Student: Here is the target, the flagellar basal-body rod protein FlgF: MENALLVGLSRQVALARELDIVANNIANLNTTGFKSDGALFEEYIGQTARAADLSGKDARVSFVRDRATWVDLSQGTLERTGNALDVAIEGSGFFAVQTPRGERYTRNGAFQVNAAGELVTSEGYQVVGASGPIRFQAKDRDISISLDGTISVREGAEAAKESQRGKIRVVQFDRASQLQKDGAGTFSAPDGVTPQPADATKTRTVQGSIEKSNVRSVVEMTRMIEVTRSYTQVAQLLQQQSEMQRSAIEKLADVPA

And this is the starting design, a 63-residue minibinder: MDPFLKESMEELIKALEEMSGDNPELIELVKEFKDALYSEDSSDEDFFSLLARVLRKIIKQIQ

A model of the two together, with the target as the first chain:
Amino acid sequence: MENALLVGLSRQVALARELDIVANNIANLNTTGFKSDGALFEEYIGQTARAADLSGKDARVSFVRDRATWVDLSQGTLERTGNALDVAIEGSGFFAVQTPRGERYTRNGAFQVNAAGELVTSEGYQVVGASGPIRFQAKDRDISISLDGTISVREGAEAAKESQRGKIRVVQFDRASQLQKDGAGTFSAPDGVTPQPADATKTRTVQGSIEKSNVRSVVEMTRMIEVTRSYTQVAQLLQQQSEMQRSAIEKLADVPA
Amino acid sequence: MDPFLKESMEELIKALEEMSGDNPELIELVKEFKDALYSEDSSDEDFFSLLARVLRKIIKQIQ
Repeated sequence: MENALLVGLSRQVALARELDIVANNIANLNTTGFKSDGALFEEYIGQTARAADLSGKDARVSFVRDRATWVDLSQGTLERTGNALDVAIEGSGFFAVQTPRGERYTRNGAFQVNAAGELVTSEGYQVVGASGPIRFQAKDRDISISLDGTISVREGAEAAKESQRGKIRVVQFDRASQLQKDGAGTFSAPDGVTPQPADATKTRTVQGSIEKSNVRSVVEMTRMIEVTRSYTQVAQLLQQQSEMQRSAIEKLADVPA
Repeated sequence: MDPFLKESMEELIKALEEMSGDNPELIELVKEFKDALYSEDSSDEDFFSLLARVLRKIIKQIQ
């Protein structure tokens, strides 16, 4: 009886967490470069059963797995915007950006040029080039980004002369599943996970496009409906079990057993 | 909106109303979501943004 209540409460907690994941995915339907999260329902059940029967050491291991949220890294739809500083990665890989907390990685290619002439993300993080920071001059016009990430400009108002300003660095990871979302729309690589140059035969940078979120609204809505239905059903069963226990206790008090 | 999806949304609204309990802020927010569902003028972006707000507040209450 106590184990059945613990399983029911554990299921409610797992369903609430799954609902939170769905809510976050839905909130990011229109977030450039967003990668949806997956549910860890099986891993949470294992953690709960272990905490009921085993030592805290095993609970610590299960708790660490909760941080390993499964991220769907599949390609989102590319949307043509026509903006010269919008860049999408066609294929796998990530843009590298420099933040105050170190190098981070993103699929969000909605870039801008800041007041210092540097190529930055919409959050202001510096986009890392293959040979260092990418800088533009005030006279630069007609920014062109090739499929390999090479950035060319025309200098001056009548610009017959083209000049290169750098190359966007696109990286990939042998174990991309170990990347962690850092809450700022970027990914961090834990110690021992190093970036490698993206495979140039399978990865292209597409100027004038952004990668949309890979969240599938119909899938998320279906999951949300299933999770909420399951949550209320478990809640009703727990309430019915509690009422039967109260009724049994009242009958025992009324008629000495 | 797809009729089959609309029926499923009505079931969702009932579940959200049940989970709201006596919280007047949640009751009002769920009502706003319900009104958006039946409105022909709501954009998909506004609809999903409102839904995400409802879910986040519901999750806070049940935790």

Where do they meet?

Tutor: The binder's helices 1 and 3 lie against a mostly helical site on FlgF, spanning target residues Ala16 to Asn30 and Ser217 to Thr232. All structures and binding effects here are computed, and only experiments could confirm them.

Student: The first round changes the binder's Arg56 to Ser. What happens?

Tutor: Predicted affinity is lower, so the starting design remains the current lead. Arg56 in helix 3 forms a salt bridge with target Asp20 and a hydrogen bond to Asn24. Serine is short and uncharged, and this variant has no reliable docked arrangement.

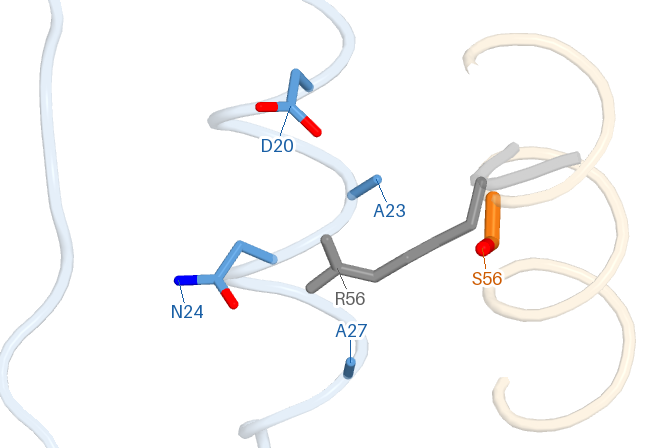
Arg56 to Ser near target Asp20 and Asn24, with the old side chain gray, the new one orange and target residues blue. Here and below, any dashes link polar atoms that lie close in one sampled model; the text goes by what most predictions agree on, which may be fewer bonds.

Student: What about Ser8 to Leu, in helix 1?

Tutor: Predicted affinity is much higher, making this the current lead. Serine only grazes target Ile225, whereas leucine rests against Val218, probably burying more nonpolar surface. Elsewhere, binder Phe4 gains target Val218 and Ile62's backbone hydrogen-bonds to target Tyr231, though binder Met19 loses target Thr232.

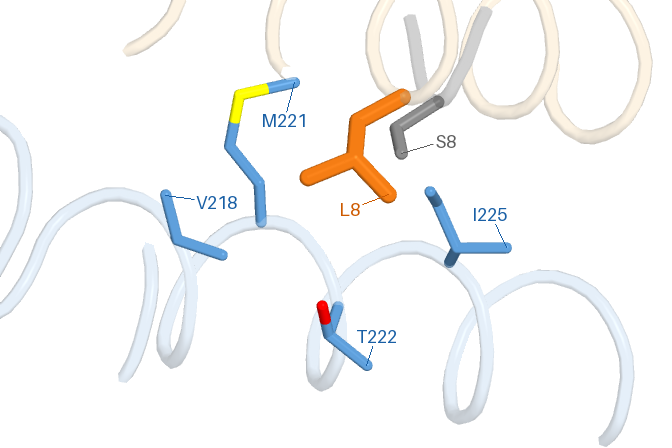
Ser8 to Leu near target Val218 and Ile225, with the old binder overlaid on the new pose.

Student: And Glu11 to Leu, Glu18 to Tyr and Ala52 to Ser together?

Tutor: They leave predicted affinity much lower, with no dependable pose. Glu11's salt bridge to target Arg229 becomes impossible, and a hydroxyl arrives where Ala52 meets target Ile26 and Ala27. Glu18 only skims target Thr232. Any of these mutations could be responsible.

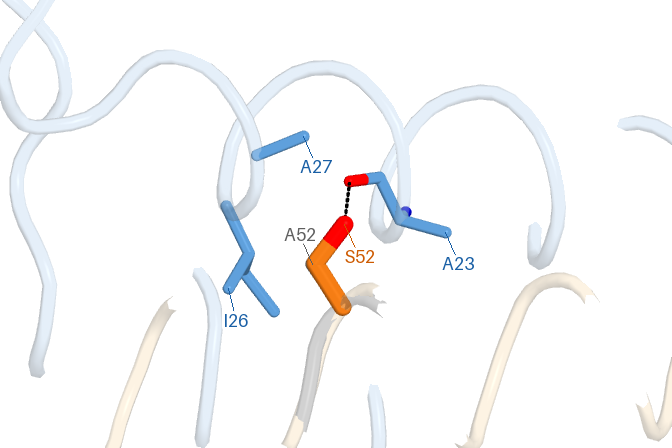
Ala52 to Ser beside target Ala23, Ile26 and Ala27.

Student: Next come Leu8 to Phe, Glu11 to Asn and Met19 to His.

Tutor: Predicted affinity is far lower, and the binder's placement is uncertain. The set removes the charge facing target Arg229, puts a ring where leucine meets Val218, and replaces methionine against Thr228 and Tyr231 with something more polar. Their effects cannot be separated.

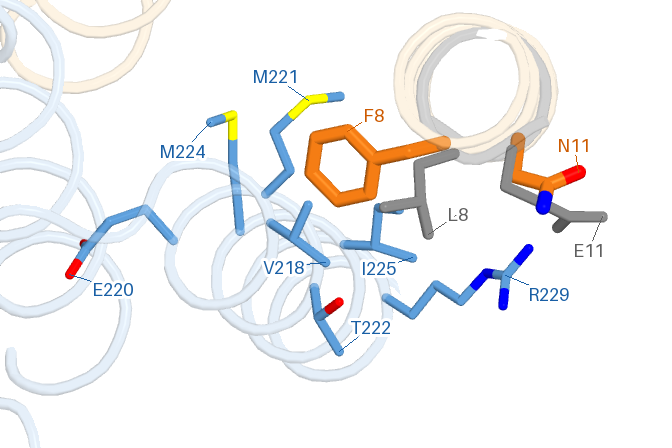
Leu8 to Phe and Glu11 to Asn, overlaid on the earlier pose near target Val218 and Arg229.

Student: How does Met9 to Ser fare?

Tutor: Its predicted affinity is higher, and it becomes the current lead. Methionine in helix 1 leans on target Met221, which serine hardly reaches. Less contact does not itself explain the gain; perhaps a small residue lets the helix settle more easily.

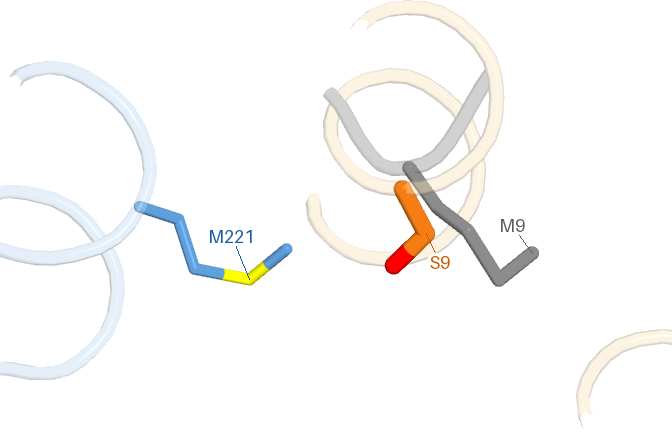
Met9 to Ser beside target Met221.

Student: And Leu51 to Trp, in helix 3?

Tutor: That gives lower predicted affinity. Tryptophan keeps leucine's contacts with target Ile26 and Met224 and adds Met221, but binder Leu8 loses target Val218 and Leu55 loses target Ala23. The large ring may nudge its neighbours away.

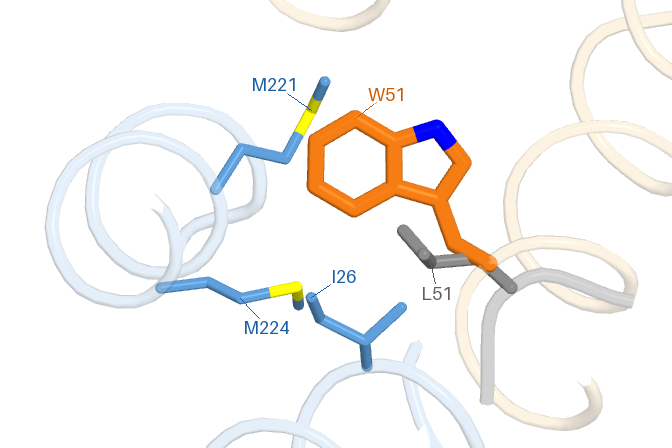
Leu51 to Trp among target Ile26, Met221 and Met224.

Student: What of Ser9 to Ala, Phe48 to Leu and Leu51 to Lys?

Tutor: Predicted affinity is lower. Position 9 still just brushes target Met221. Leu48 keeps target Leu29 and Met221 but gives up Ile26 and Ser217, while Lys51 finds no lasting partner. New hydrogen bonds to target Asn30 and Ala27 apparently cannot offset the lost nonpolar packing.

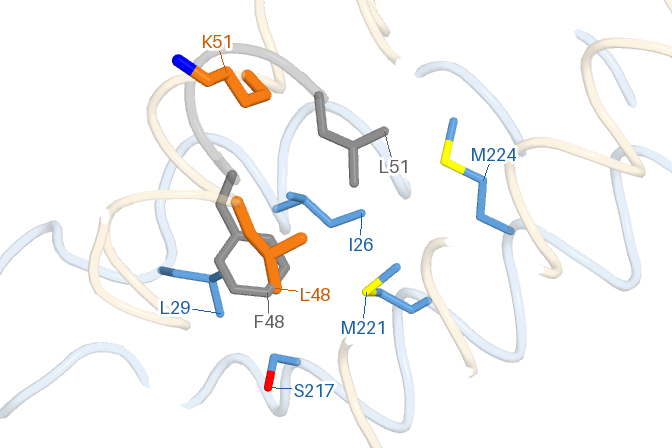
Phe48 to Leu and Leu51 to Lys near target Ile26, Leu29, Met221 and Met224.

Student: Now Phe4 to Leu, Leu5 to Pro and Leu16 to Phe.

Tutor: Together they have lower predicted affinity. Position 4 shifts from target Val218 to Met221 and Ile225, position 5 lets go of Met221, and position 16 stays on Thr228. Binder Leu8 also loses target Val218. Proline may disturb helix 1, but it is not tested alone.

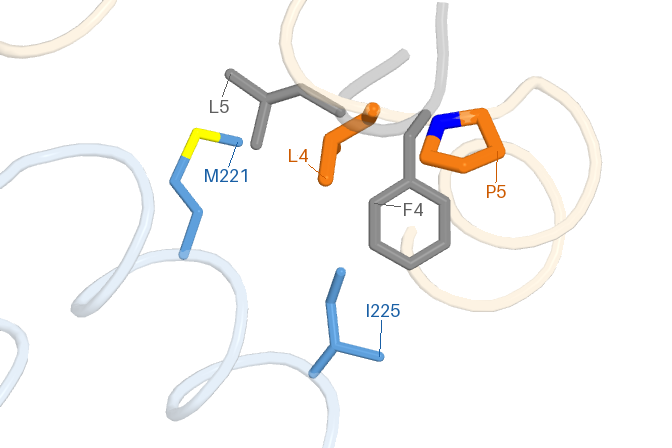
Phe4 to Leu and Leu5 to Pro near target Met221 and Ile225, with the old binder overlaid on the new pose.

Student: What follows from Met19 to Ala, Glu45 to Asp and Phe48 to Ala?

Tutor: Much lower predicted affinity, and no convincing complex. All three side chains shrink: Met19 against target Thr228 and Tyr231, Glu45 against Asn30, and Phe48 among Ile26, Leu29, Ser217 and Met221. Lost hydrophobic bulk is a plausible cause.

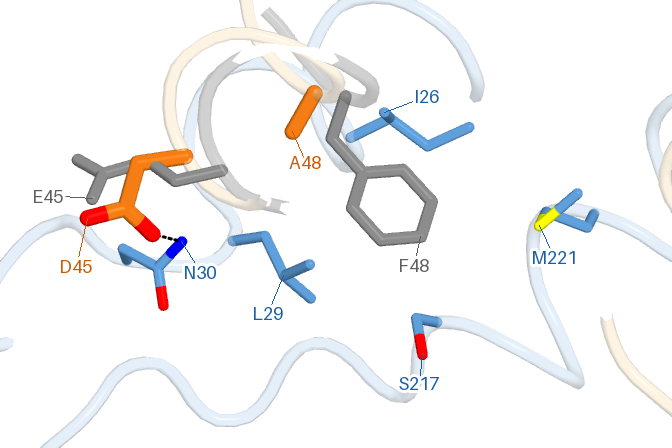
Phe48 to Ala and Glu45 to Asp near target Ile26, Leu29, Asn30 and Met221.

Student: And Leu5 to Met, Glu11 to Trp and Ala52 to Trp?

Tutor: Predicted affinity is far lower, without a trustworthy pose. Leu5's contact with target Met221 might suit methionine. But tryptophan cannot replace Glu11's salt bridge to target Arg229, and may not fit Ala52's space against target Ile26 and Ala27.

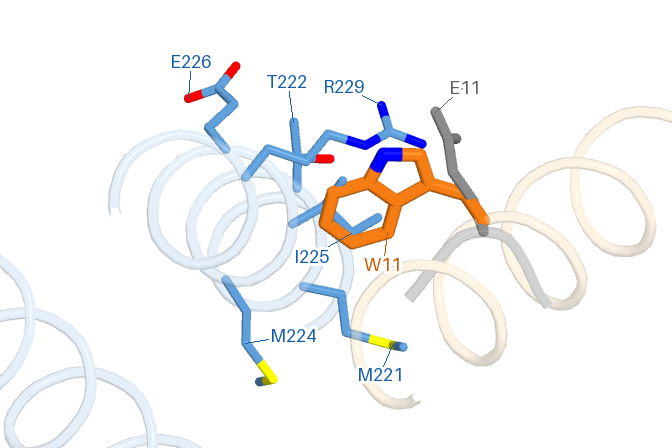
Glu11 to Trp, overlaid on the earlier pose near target Ile225 and Arg229.

Student: How about Leu12 to Phe, Leu51 to Phe and Leu55 to Ala?

Tutor: This combination has lower predicted affinity. Position 12 keeps target Met224 and Ile225, but position 51 trades Ile26 and Met224 for Met221, and position 55 retains only Ala23. Helix 3 thus loses hold of target Met224, which may contribute.

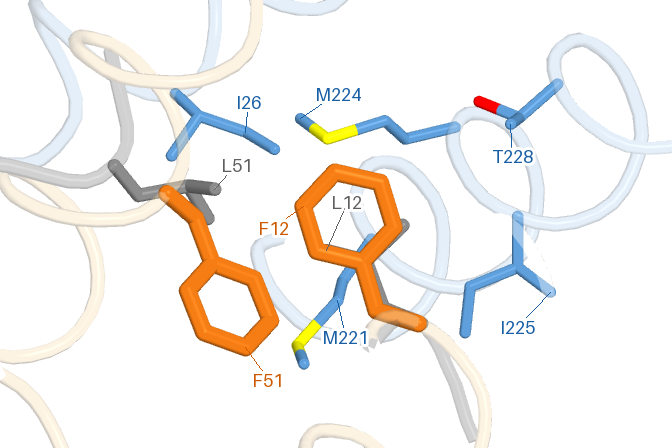
Leu12 to Phe and Leu51 to Phe near target Ile26, Met221, Met224 and Ile225.

Student: What does Ile59 to Val do?

Tutor: Predicted affinity is lower. Both side chains reach from helix 3 to target Leu19 and Asp20, so the contacts give no clear reason. Valine, one carbon smaller, may fill the space less well.

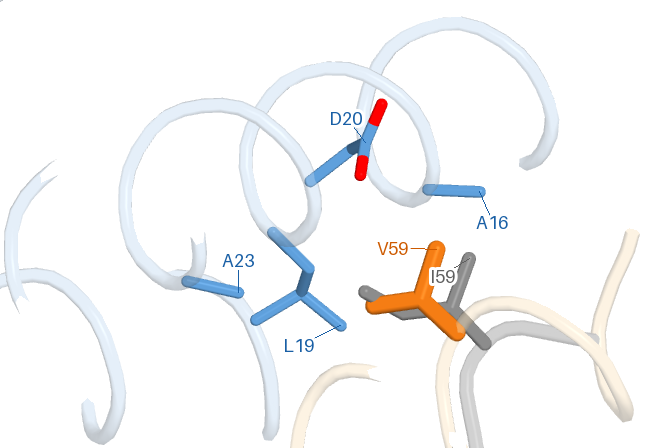
Ile59 to Val beside target Leu19 and Asp20.

Student: And Ile62 to Leu?

Tutor: Predicted affinity is about the same, and the current lead stays. At this end of helix 3, leucine still lies against target Tyr231. The backbone hydrogen bond disappears, seemingly at little cost.

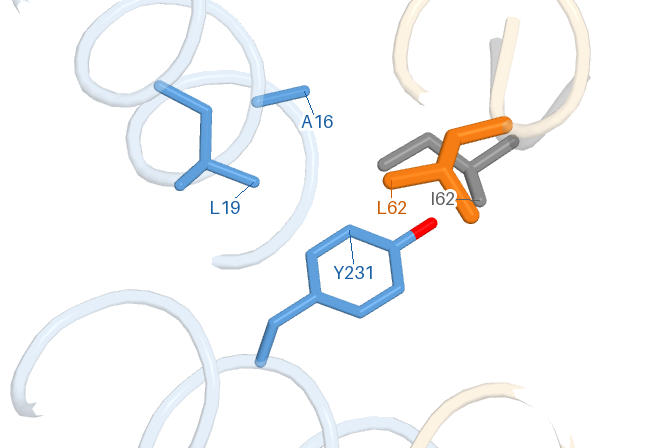
Ile62 to Leu near target Ala16, Leu19 and Tyr231.

Student: What about the binder's Leu16 to Ser?

Tutor: Predicted affinity is much lower, and no clear docking emerges. Leucine meets target Thr228, a modest contact for so large an effect. It may also support helix 1 within the binder's fold, which small, polar serine would do poorly.

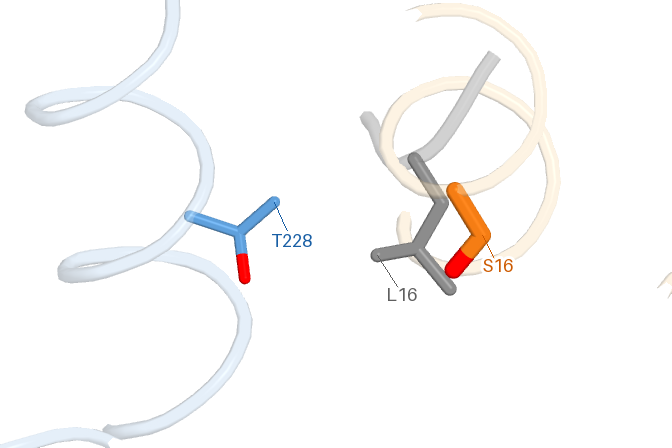
Leu16 to Ser beside target Thr228.

Student: And Leu55 to Glu?

Tutor: Here predicted affinity is far lower, with the pose in doubt. Leucine in helix 3 nestles against target Ala23 and Met224. Burying a charge on that nonpolar surface is probably costly.

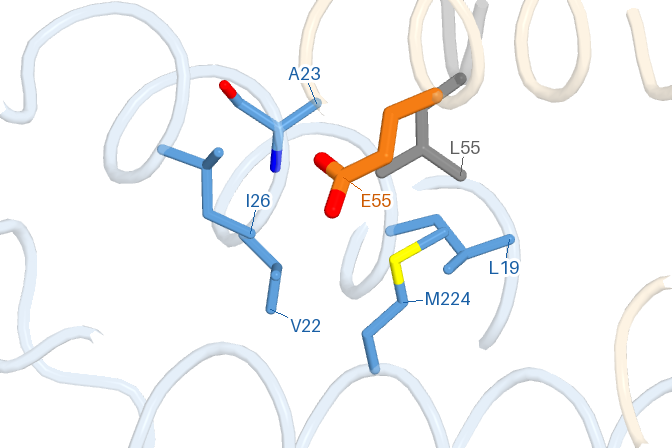
Leu55 to Glu among target Leu19, Ala23, Ile26 and Met224.

Student: Next are Ser9 to Ala, Leu12 to Gly and Ser39 to Asn.

Tutor: Predicted affinity is higher, and all three enter the current lead. Position 9 still grazes target Met221, and loop position 39 has no steady partner either way. Glycine gives up most of Leu12's contact with target Met224 and Ile225, while binder Leu51 gains target Met221. The extra room might allow closer seating, but no single mutation can be credited.

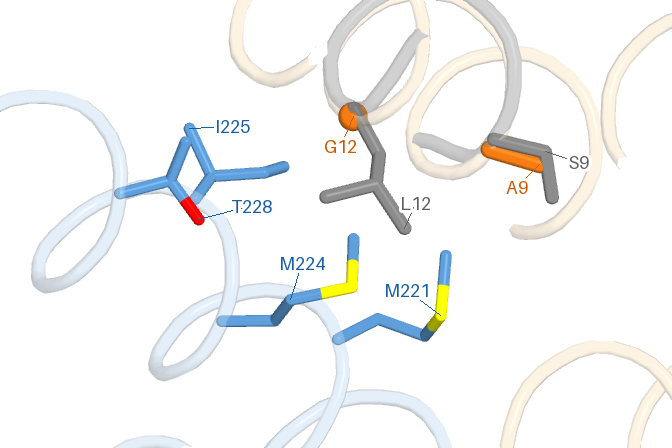
Leu12 to Gly and Ser9 to Ala near target Met221, Met224 and Ile225.

Student: And Leu5 to Glu, Ala15 to Val and Glu18 to Lys?

Tutor: Predicted affinity is essentially unchanged, so none is kept. Glu5 adds a hydrogen bond to target Ser217, Val15 adds contact with Ile225, and Lys18 merely skims Thr232 and Gln236. Binder Arg56 loses its hydrogen bond to target Asn24, so gains and losses may cancel.

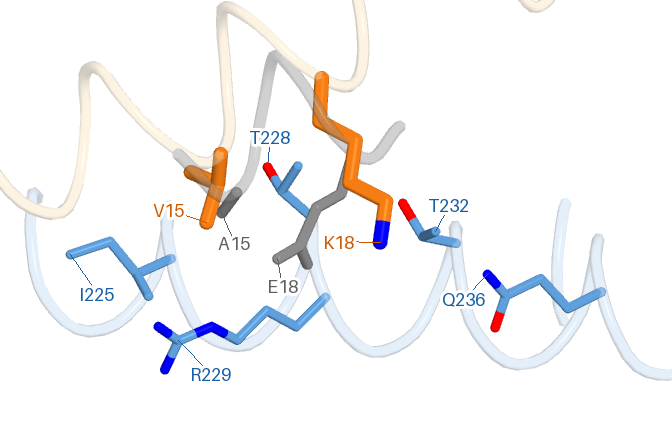
Ala15 to Val and Glu18 to Lys near target Ile225, Thr228, Arg229 and Thr232.

Student: Which design comes out best overall?

Tutor: The one carrying Ser8 to Leu, Met9 to Ala, Leu12 to Gly and Ser39 to Asn, with a confidently modelled interface and much higher predicted affinity than the start: MDPFLKELAEEGIKALEEMSGDNPELIELVKEFKDALYNEDSSDEDFFSLLARVLRKIIKQIQ

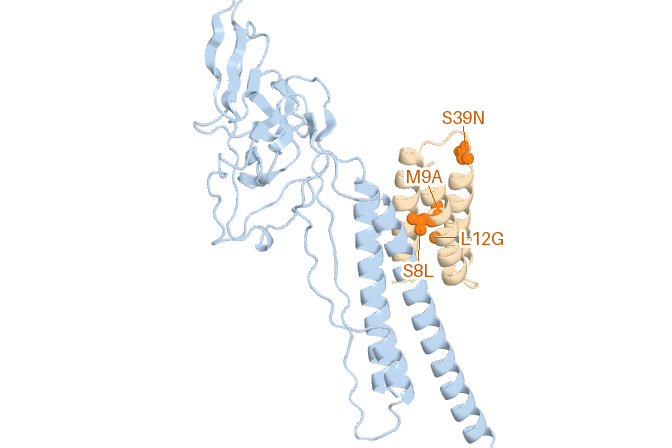
The final complex, with the target pale blue, the binder pale orange and side chains that differ from the start as orange spheres.

Student: So what does this target want from a binder?

Tutor: The predictions favor well-fitted hydrophobic side chains. In helix 1, that means Leu8 against target Val218 and Met221, and Leu16 against Thr228. In helix 3, it means Leu51, Leu55 and Ile59 across target Leu19, Ala23, Ile26 and Met224. Arg56 is favored beside target Asn24, although its starting salt bridge is absent from the final model.

Evidence from combined mutations is less certain, but supports keeping Phe48, Met19, a small Ala52, and Glu11 opposite target Arg229. Position 9 does well small, position 12 can be glycine, and position 62 accepts isoleucine or leucine.

The predictions argue against charge at 55, tryptophan at 51, serine at 16 or 56, and trimming 59 to valine. A side chain that touches more of the target does not necessarily raise predicted affinity.